# Mutating a minibinder against a MarR family regulator

The target is a MarR family DNA-binding transcriptional regulator from Erysipelotrichales.

Target sequence: MEKISFDDVEKMINNFQSLHKTMHYMMMEKTEKFNISPDQTRLLFILQNHQNINQNALAKKLNITKATLSVRLQRLEKLGYLTKTQDKNDKRNYILNITETGEVFIETAIRIMKEKTLIMFEGVSKEQIAIINDVIDIMKNNIKKCKGEE

Starting binder: SDDDDFSSGSLYVRLYFTLASIIRYFYLAKFIPLSQNPKSTKKELIEVLKEIFLFREDLKKEEKSLIKAIKESGGDYSKVVKRVKDFAQ

The two are predicted to dock like this:
């Protein structure tokens, strides 16, 4: 069996990148229903399950800066997807709540994403998935050996 | 449900962000030694940097600032690398 080269690894990474880009553009397809970024859509998903979360706690959970989170929240607020009210217990912070319009957007987004998932895996067999899982397990074990040797 | 698991999202979104993380980590791991190699060009560093920040619309200003810092550097990229590590998460 021939040993993997740097070119083989680079090609694999380029394929992951191509898939990521394809998924990005398919998610951002020209419809008025998807007028926000994937990062902003992810925020709405999180808020759906965490009504009344404060902004500082959310930034920490996402491992992003408060400034970055504030920018993403501003657009969502302008679109009417969430509301931001000052935390009466900590005036330097805001309580975040998703609106009914935001809930409708999330429901539509989830349905569309489910449809795209089905399309993406069309023609992919259980055997192909098993091979991918086996390769990933080999890579994980090799990384564990490397950490143990250092 | 627990938002740390991102359990309210679809499998599509989970795969999308998983791939994004793999790509960023790979290119960060490529960027660091490239920045320390005296044969590397500023063009090469900038190309790898752009892959780290791909589709990060919230970080476009920081990306532009990092590109400027690479162009203006005399060859010591240690401060740039620290900033890239901070923003690559």
């Amino acid at each position: 069996m021939e040993k993997i080269s740097f070119d083989d690894v680079e090609k694999m990474i380029n394929n992951f990148q191509s898939l990521h880009k394809t998924m990005h553009y398919m998610m951002m397809e020209k419809t008025e229903k998807f007028n926000i970024s994937p990062d902003q859509t992810r925020l709405l998903f999180i808020l759906q399950n965490h009504q009344n979360i404060n902004q500082n706690a959310l930034a920490k959970k996402l491992n992003i800066t408060k400034a970055t989170l504030s920018v993403r929240l501003q657009r969502l607020e302008k679109l009417g997807y969430l509301t931001k009210t000052q935390d009466k217990n900590d005036k330097r912070n805001y309580i975040l709540n998703i609106t009914e319009t935001g809930e409708v957007f999330i429901e539509t987004a989830i349905r569309i994403m489910k449809e795209k998932t089905l399309i993406m895996f069309e023609g992919v067999s259980k055997e192909q998935i098993a091979i991918i899982n086996d390769v990933i397990d080999i890579m994980k074990n090799n990384i564990k050996k490397c950490k143990g040797e250092e | 449900s627990d938002d740390d698991d991102f359990s309210s999202g679809s499998l599509y979104v989970r795969l999308y962000f998983t791939l994004a993380s793999i790509i960023r980590y790979f290119y960060l791991a490529k960027f660091i030694p490239l920045s320390q190699n005296p044969k590397s060009t500023k063009k090469e560093l900038i190309e790898v940097l752009k892959e780290i920040f791909l589709f990060r619309e919230d970080l476009k200003k920081e990306e532009k600032s990092l590109i400027k810092a690479i162009k203006e550097s005399g060859g010591d990229y240690s401060k740039v690398v620290k900033r890239v590590k901070d923003f690559a998460q």

All structures and effects on binding described here are computed predictions, not measurements.

1. The first mutant changes binder Ala88 to Met, at a helix 5 position with no lasting target contact. Its predicted binding surpasses that of the starting design, making it the running best. The methionine finds no stable partner either, so the contacts do not explain the gain.

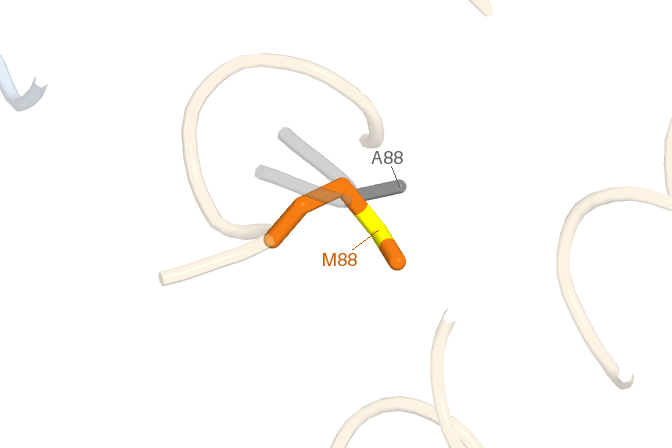
Ala88 to Met, with the old side chain gray and the new one orange; target residues, blue in close-ups, are too distant to appear here. Each close-up shows one of several predicted models, with close polar atoms joined by dashes; the text follows the consensus of the predictions, so the two can differ.

2. Tyr16 to Leu replaces a helix 2 ring that lies against target His20, Met23, His24, Met27 and Pro38 and hydrogen-bonds to His24. Against the running best, it likely loses on binding. Leucine keeps target Met23, His24 and Met27 but gives up the rest, including the hydrogen bond, presumably for lack of reach and a hydroxyl.

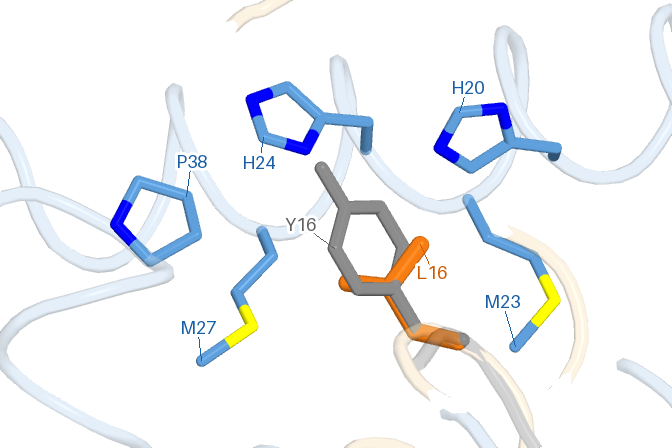
Tyr16 to Leu, with target His20, Met23, His24, Met27 and Pro38.

3. Gln89 to Leu alters the binder's last residue, which grazes target Asn63 and Ile64. The mutant is predicted to bind about as strongly as the running best, and Gln89 stays. Leucine settles against target Asn63, but one contact at a chain end probably counts for little.

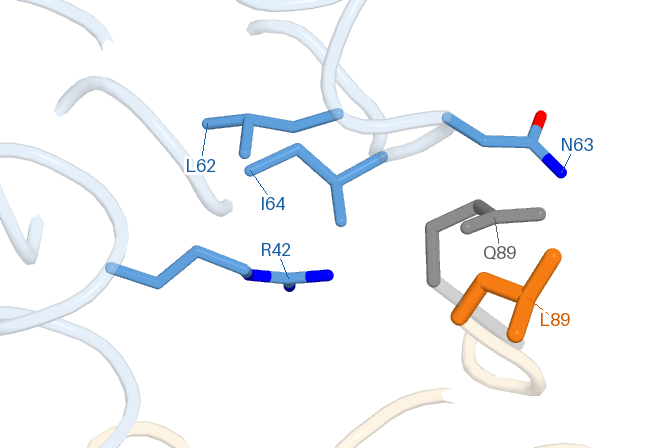
Gln89 to Leu, with target Arg42, Leu62, Asn63 and Ile64.

4. Val13 to Lys puts a charge where helix 2 rests on target Phe45. Predicted binding trails that of the running best. Lysine only skims target Phe45 and Met113, and binder Tyr12 loses target Met26 and Met27. This largely greasy patch, with target Arg42 nearby, seems a poor home for a positive charge.

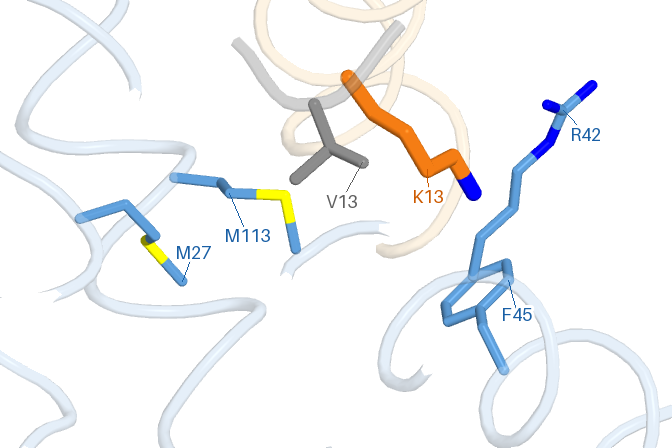
Val13 to Lys, with target Met27, Arg42, Phe45 and Met113.

5. Tyr27 to Asp changes a helix 2 residue that leans on target Gln17 and hydrogen-bonds to it. The mutant is expected to lose to the running best on binding. Aspartate hardly reaches that glutamine and is probably too short to replace either interaction.

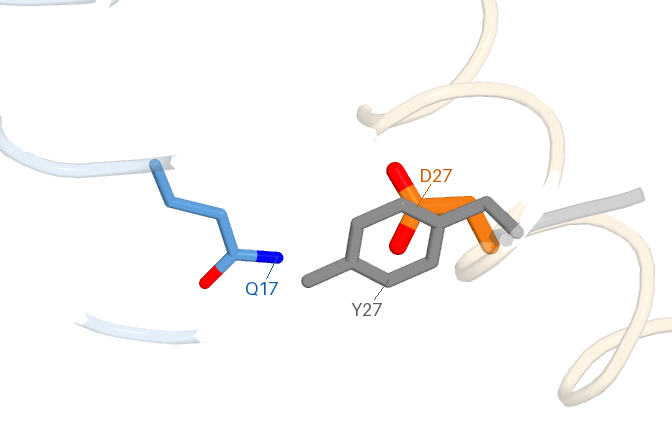
Tyr27 to Asp, with target Gln17.

6. Leu54 to Tyr alters a binder loop residue lying against target Lys21. The mutant is predicted to bind less strongly than the running best. Tyrosine keeps that contact, while a salt bridge elsewhere, from binder Asp5 to target Lys61, disappears. The local contacts offer no clear explanation.

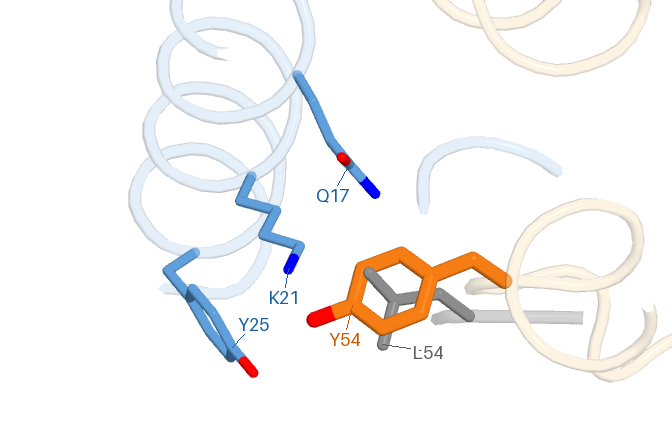
Leu54 to Tyr, with target Gln17, Lys21 and Tyr25.

7. Leu11 to Met, Val13 to Glu and Leu19 to Asp come together in helix 2. On the target, the first brushes Thr117, the second touches Phe45, and the third nestles among Phe16, Leu19 and His20. Computed binding falls far behind that of the running best. The binder can no longer be placed reliably. Burying two carboxylates against hydrophobic surface is a plausible cause, though no mutation is tested alone.

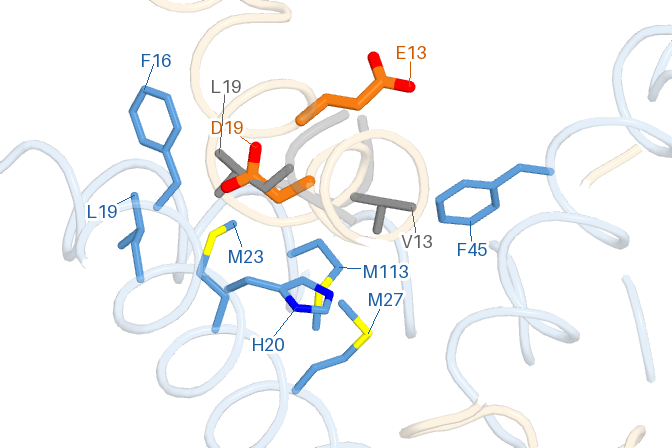
Leu19 to Asp and Val13 to Glu, laid onto the earlier pose, with target residues including Phe16, Leu19, His20 and Phe45.

8. This mutant combines Gly9 to Trp in helix 2, Glu51 to His in helix 3 and Leu59 to Glu in a loop. Gly9 just reaches target Phe45 and Ile110, Glu51 hydrogen-bonds to target Gln17, and Leu59 grazes target Thr68. Against the running best, the prediction is a loss on binding. Trp9 lies on target Arg42 and Phase45-facing Val13 loses its hold on target Phe45, which the tryptophan now covers too. His51 keeps the hydrogen bond, and Glu59 has no lasting partner. The indole may crowd out the valine, but the three effects cannot be separated.

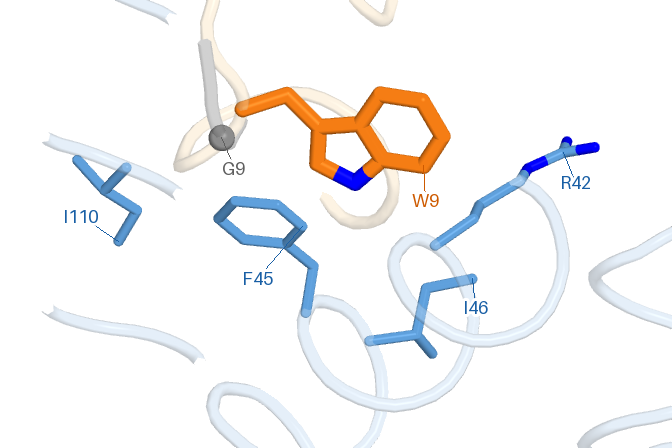
Gly9 to Trp, with target Arg42, Phe45, Ile46 and Ile110.

9. Phe26 to Trp enlarges a helix 2 ring that sits on target Ile13. The mutant is predicted to bind more strongly than the running best and takes its place. Tryptophan keeps Ile13 and also reaches the target's Phe6. The broader hydrophobic contact apparently outweighs losses elsewhere, including binder Asp5's salt bridge to target Lys61.

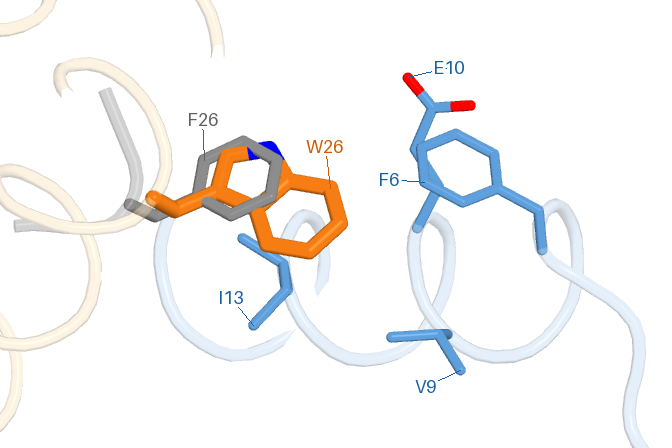
Phe26 to Trp, with target Phe6, Val9, Glu10 and Ile13.

10. Tyr12 to His changes a helix 2 residue that contacts target Met23, Met27, Met113 and Lys116 and hydrogen-bonds to the Met23 backbone. Modelled binding trails that of the running best. Histidine retains target Met23 and Met113 and hydrogen-bonds to Thr117 instead. The smaller, more polar ring probably cannot span this methionine-rich pocket as tyrosine does.

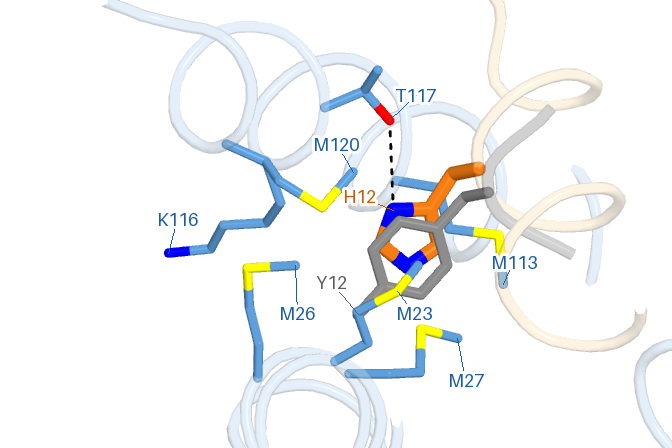
Tyr12 to His, with target residues including Met23, Met27, Met113, Lys116 and Thr117.

11. Tyr16 to Asp replaces the ring that contacts target His20, Met23, His24 and Pro38 and hydrogen-bonds to His24. Against the running best, it loses heavily on predicted binding. Aspartate hydrogen-bonds to target His20 and keeps Pro38, but binder Phe17 comes away from target Pro38 and Arg42. Taken with the leucine mutant, this suggests that the site needs hydrophobic bulk and prefers the full tyrosine ring.

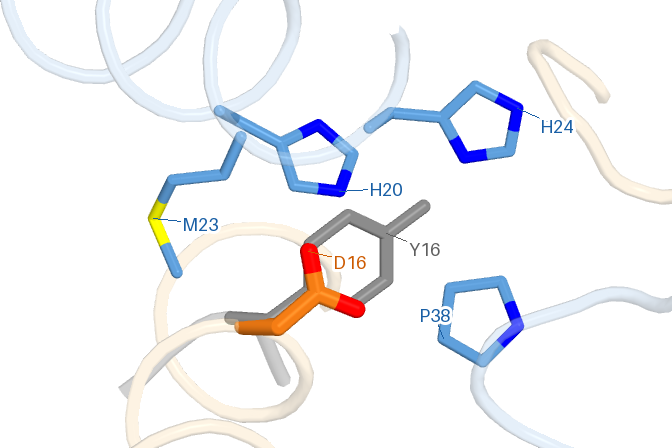
Tyr16 to Asp, with target His20, Met23, His24 and Pro38.

12. Val13 to Phe, Trp26 to Tyr and Leu59 to Val are made together. In the running best, Val13 touches target Arg42, Phe45 and Met113, Trp26 touches target Phe6 and Ile13, and Leu59 has no regular partner. Predicted binding surpasses that of the running best, and all three mutations carry forward. Phe13 adds target Thr41, Tyr26 keeps only target Ile13, and Val59 brushes target Arg72 and Arg75. Binder Arg24 and Arg56 gain salt bridges to target Asp39, while binder Asp58 loses its bridge to target Arg72. Fuller packing at position 13 and the new charge pairs may both help, but no single mutation can take the credit.

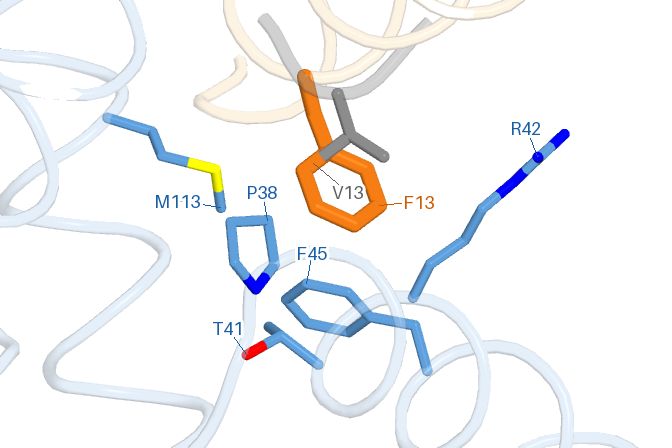
Val13 to Phe, with target Pro38, Thr41, Arg42, Phe45 and Met113.

13. Leu11 to His and Ile22 to Pro in helix 2 accompany Asp58 to Glu in the loop. Leu11 rests on target Thr117, and Ile22 grazes target Phe16. Asp58 lies against target Ser37 and Gln40, near Asp39, with a backbone hydrogen bond to Arg75. The mutant is expected to lose to the running best on binding. Glu58 keeps those contacts and adds a hydrogen bond to target Ser37, but His11 loosens, Pro22 has no steady partner, and binder Ile23 and Tyr26 leave target Phe16 and Ile13, respectively. Proline may distort the helix, although its effect is not isolated.

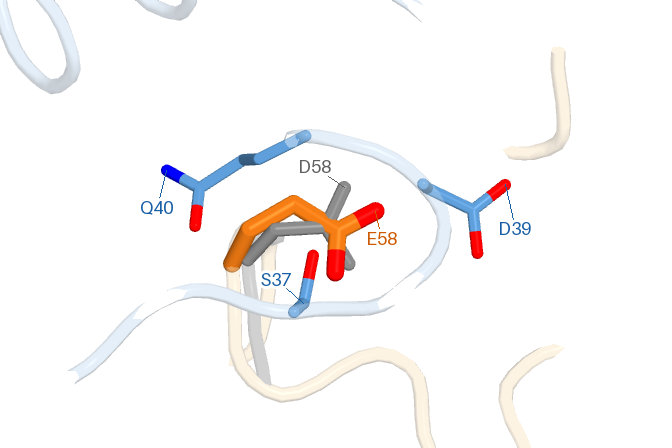
Asp58 to Glu, with target Ser37, Asp39 and Gln40.

14. Phe6 to Ser removes a ring in binder helix 1 that now only skims target Lys114. The mutant is predicted to bind about as strongly as the running best and is not kept. Serine brushes target Ile110, and binder Ser8 replaces Tyr12 in a backbone hydrogen bond with target Thr117. The ring seems to contribute little here.

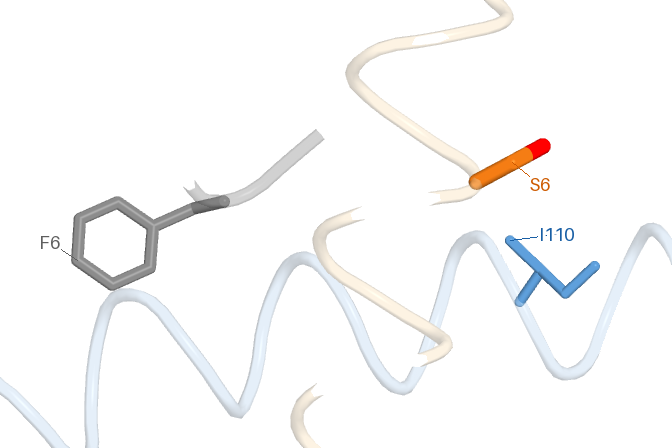
Phe6 to Ser, with the old binder laid onto the new pose beside target Ile110.

15. Tyr26 to Phe takes the hydroxyl off the ring resting on target Ile13. Computed binding trails that of the running best. That contact survives, but binder Phe13 loses target Phe45, and binder Asp58 and Glu62 lose their bonds to target Arg75. Tryptophan and tyrosine have each outdone phenylalanine here, perhaps because a larger ring with a polar group suits the site, though neither shows a hydrogen bond to the target.

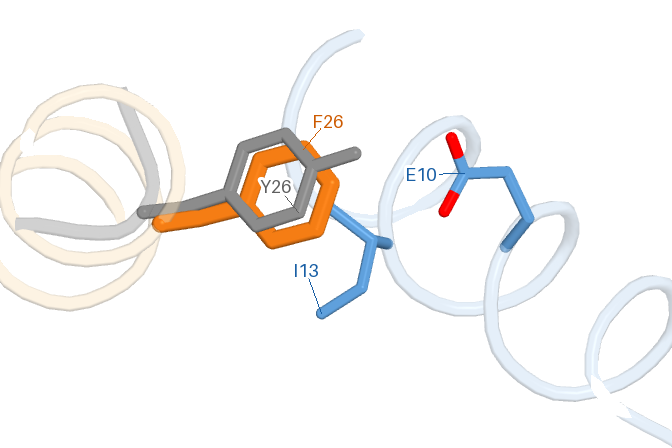
Tyr26 to Phe, with target Glu10 and Ile13.

16. This mutant combines Phe13 to Val, Phe17 to Met and Met88 to Phe. In helix 2, Phe13 contacts target Thr41, Arg42, Phe45 and Met113, and Phe17 covers target Pro38, Asp39 and Arg42; Met88 has no stable contact. The mutant is predicted to bind far less strongly than the running best. Val13 keeps only target Met113, Met17 keeps only target Asp39, and Phe88 remains unengaged. Binder Arg24 also loses its salt bridge to that aspartate. Removing two neighbouring rings probably leaves this patch underfilled, though each mutation's share is unknown.

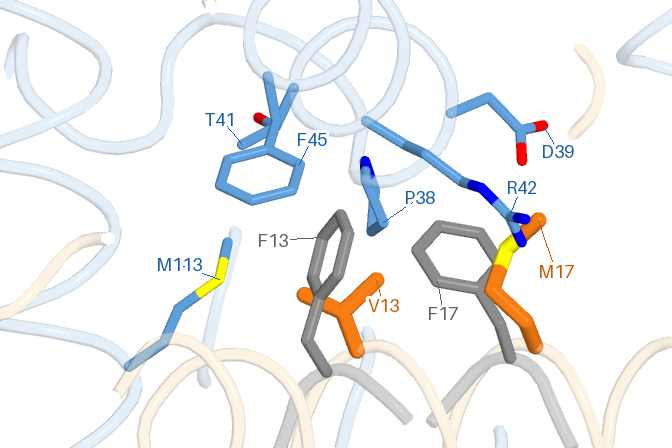
Phe13 to Val and Phe17 to Met, with target Pro38, Asp39, Thr41, Arg42, Phe45 and Met113.

The best design overall is mutant 12, predicted to bind far better than the start, with a confidently modelled interface. Its net changes are Val13 to Phe, Phe26 to Tyr, Leu59 to Val and Ala88 to Met.

Final binder: SDDDDFSSGSLYFRLYFTLASIIRYYYLAKFIPLSQNPKSTKKELIEVLKEIFLFREDVKKEEKSLIKAIKESGGDYSKVVKRVKDFMQ

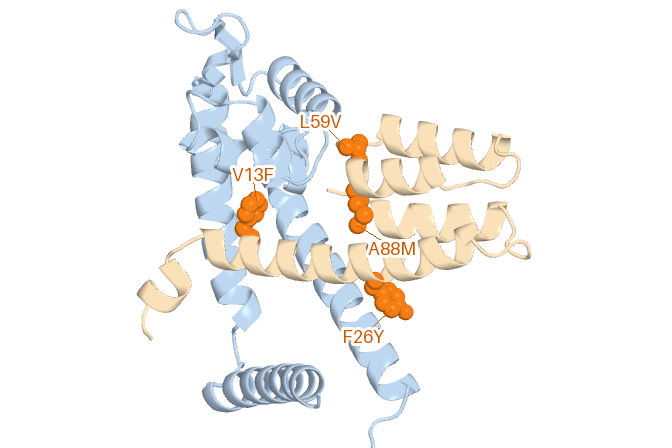
The final complex, with the target pale blue, the binder pale orange and side chains that differ from the start as orange spheres.

The predictions favor a binder whose helix 2 presents a broad aromatic and aliphatic face. Tyrosines at 12 and 16 pair packing with hydrogen bonds, to the target's Met23 backbone and His24 respectively. Phenylalanines at 13 and 17 cover the patch around target Arg42, and leucine at 19 meets target Phe16, although support for these three comes from combined mutations. Position 26 prefers tyrosine or tryptophan to phenylalanine, and tyrosine at 27 reaches target Gln17. Around this core, binder Leu54 and Phe55 rest on target Lys21, while binder Arg24 and Arg56 pair with target Asp39. The predictions disfavor charges in the hydrophobic face, smaller residues at 12, 16 or 27, tyrosine at 54 and, less certainly, proline within helix 2.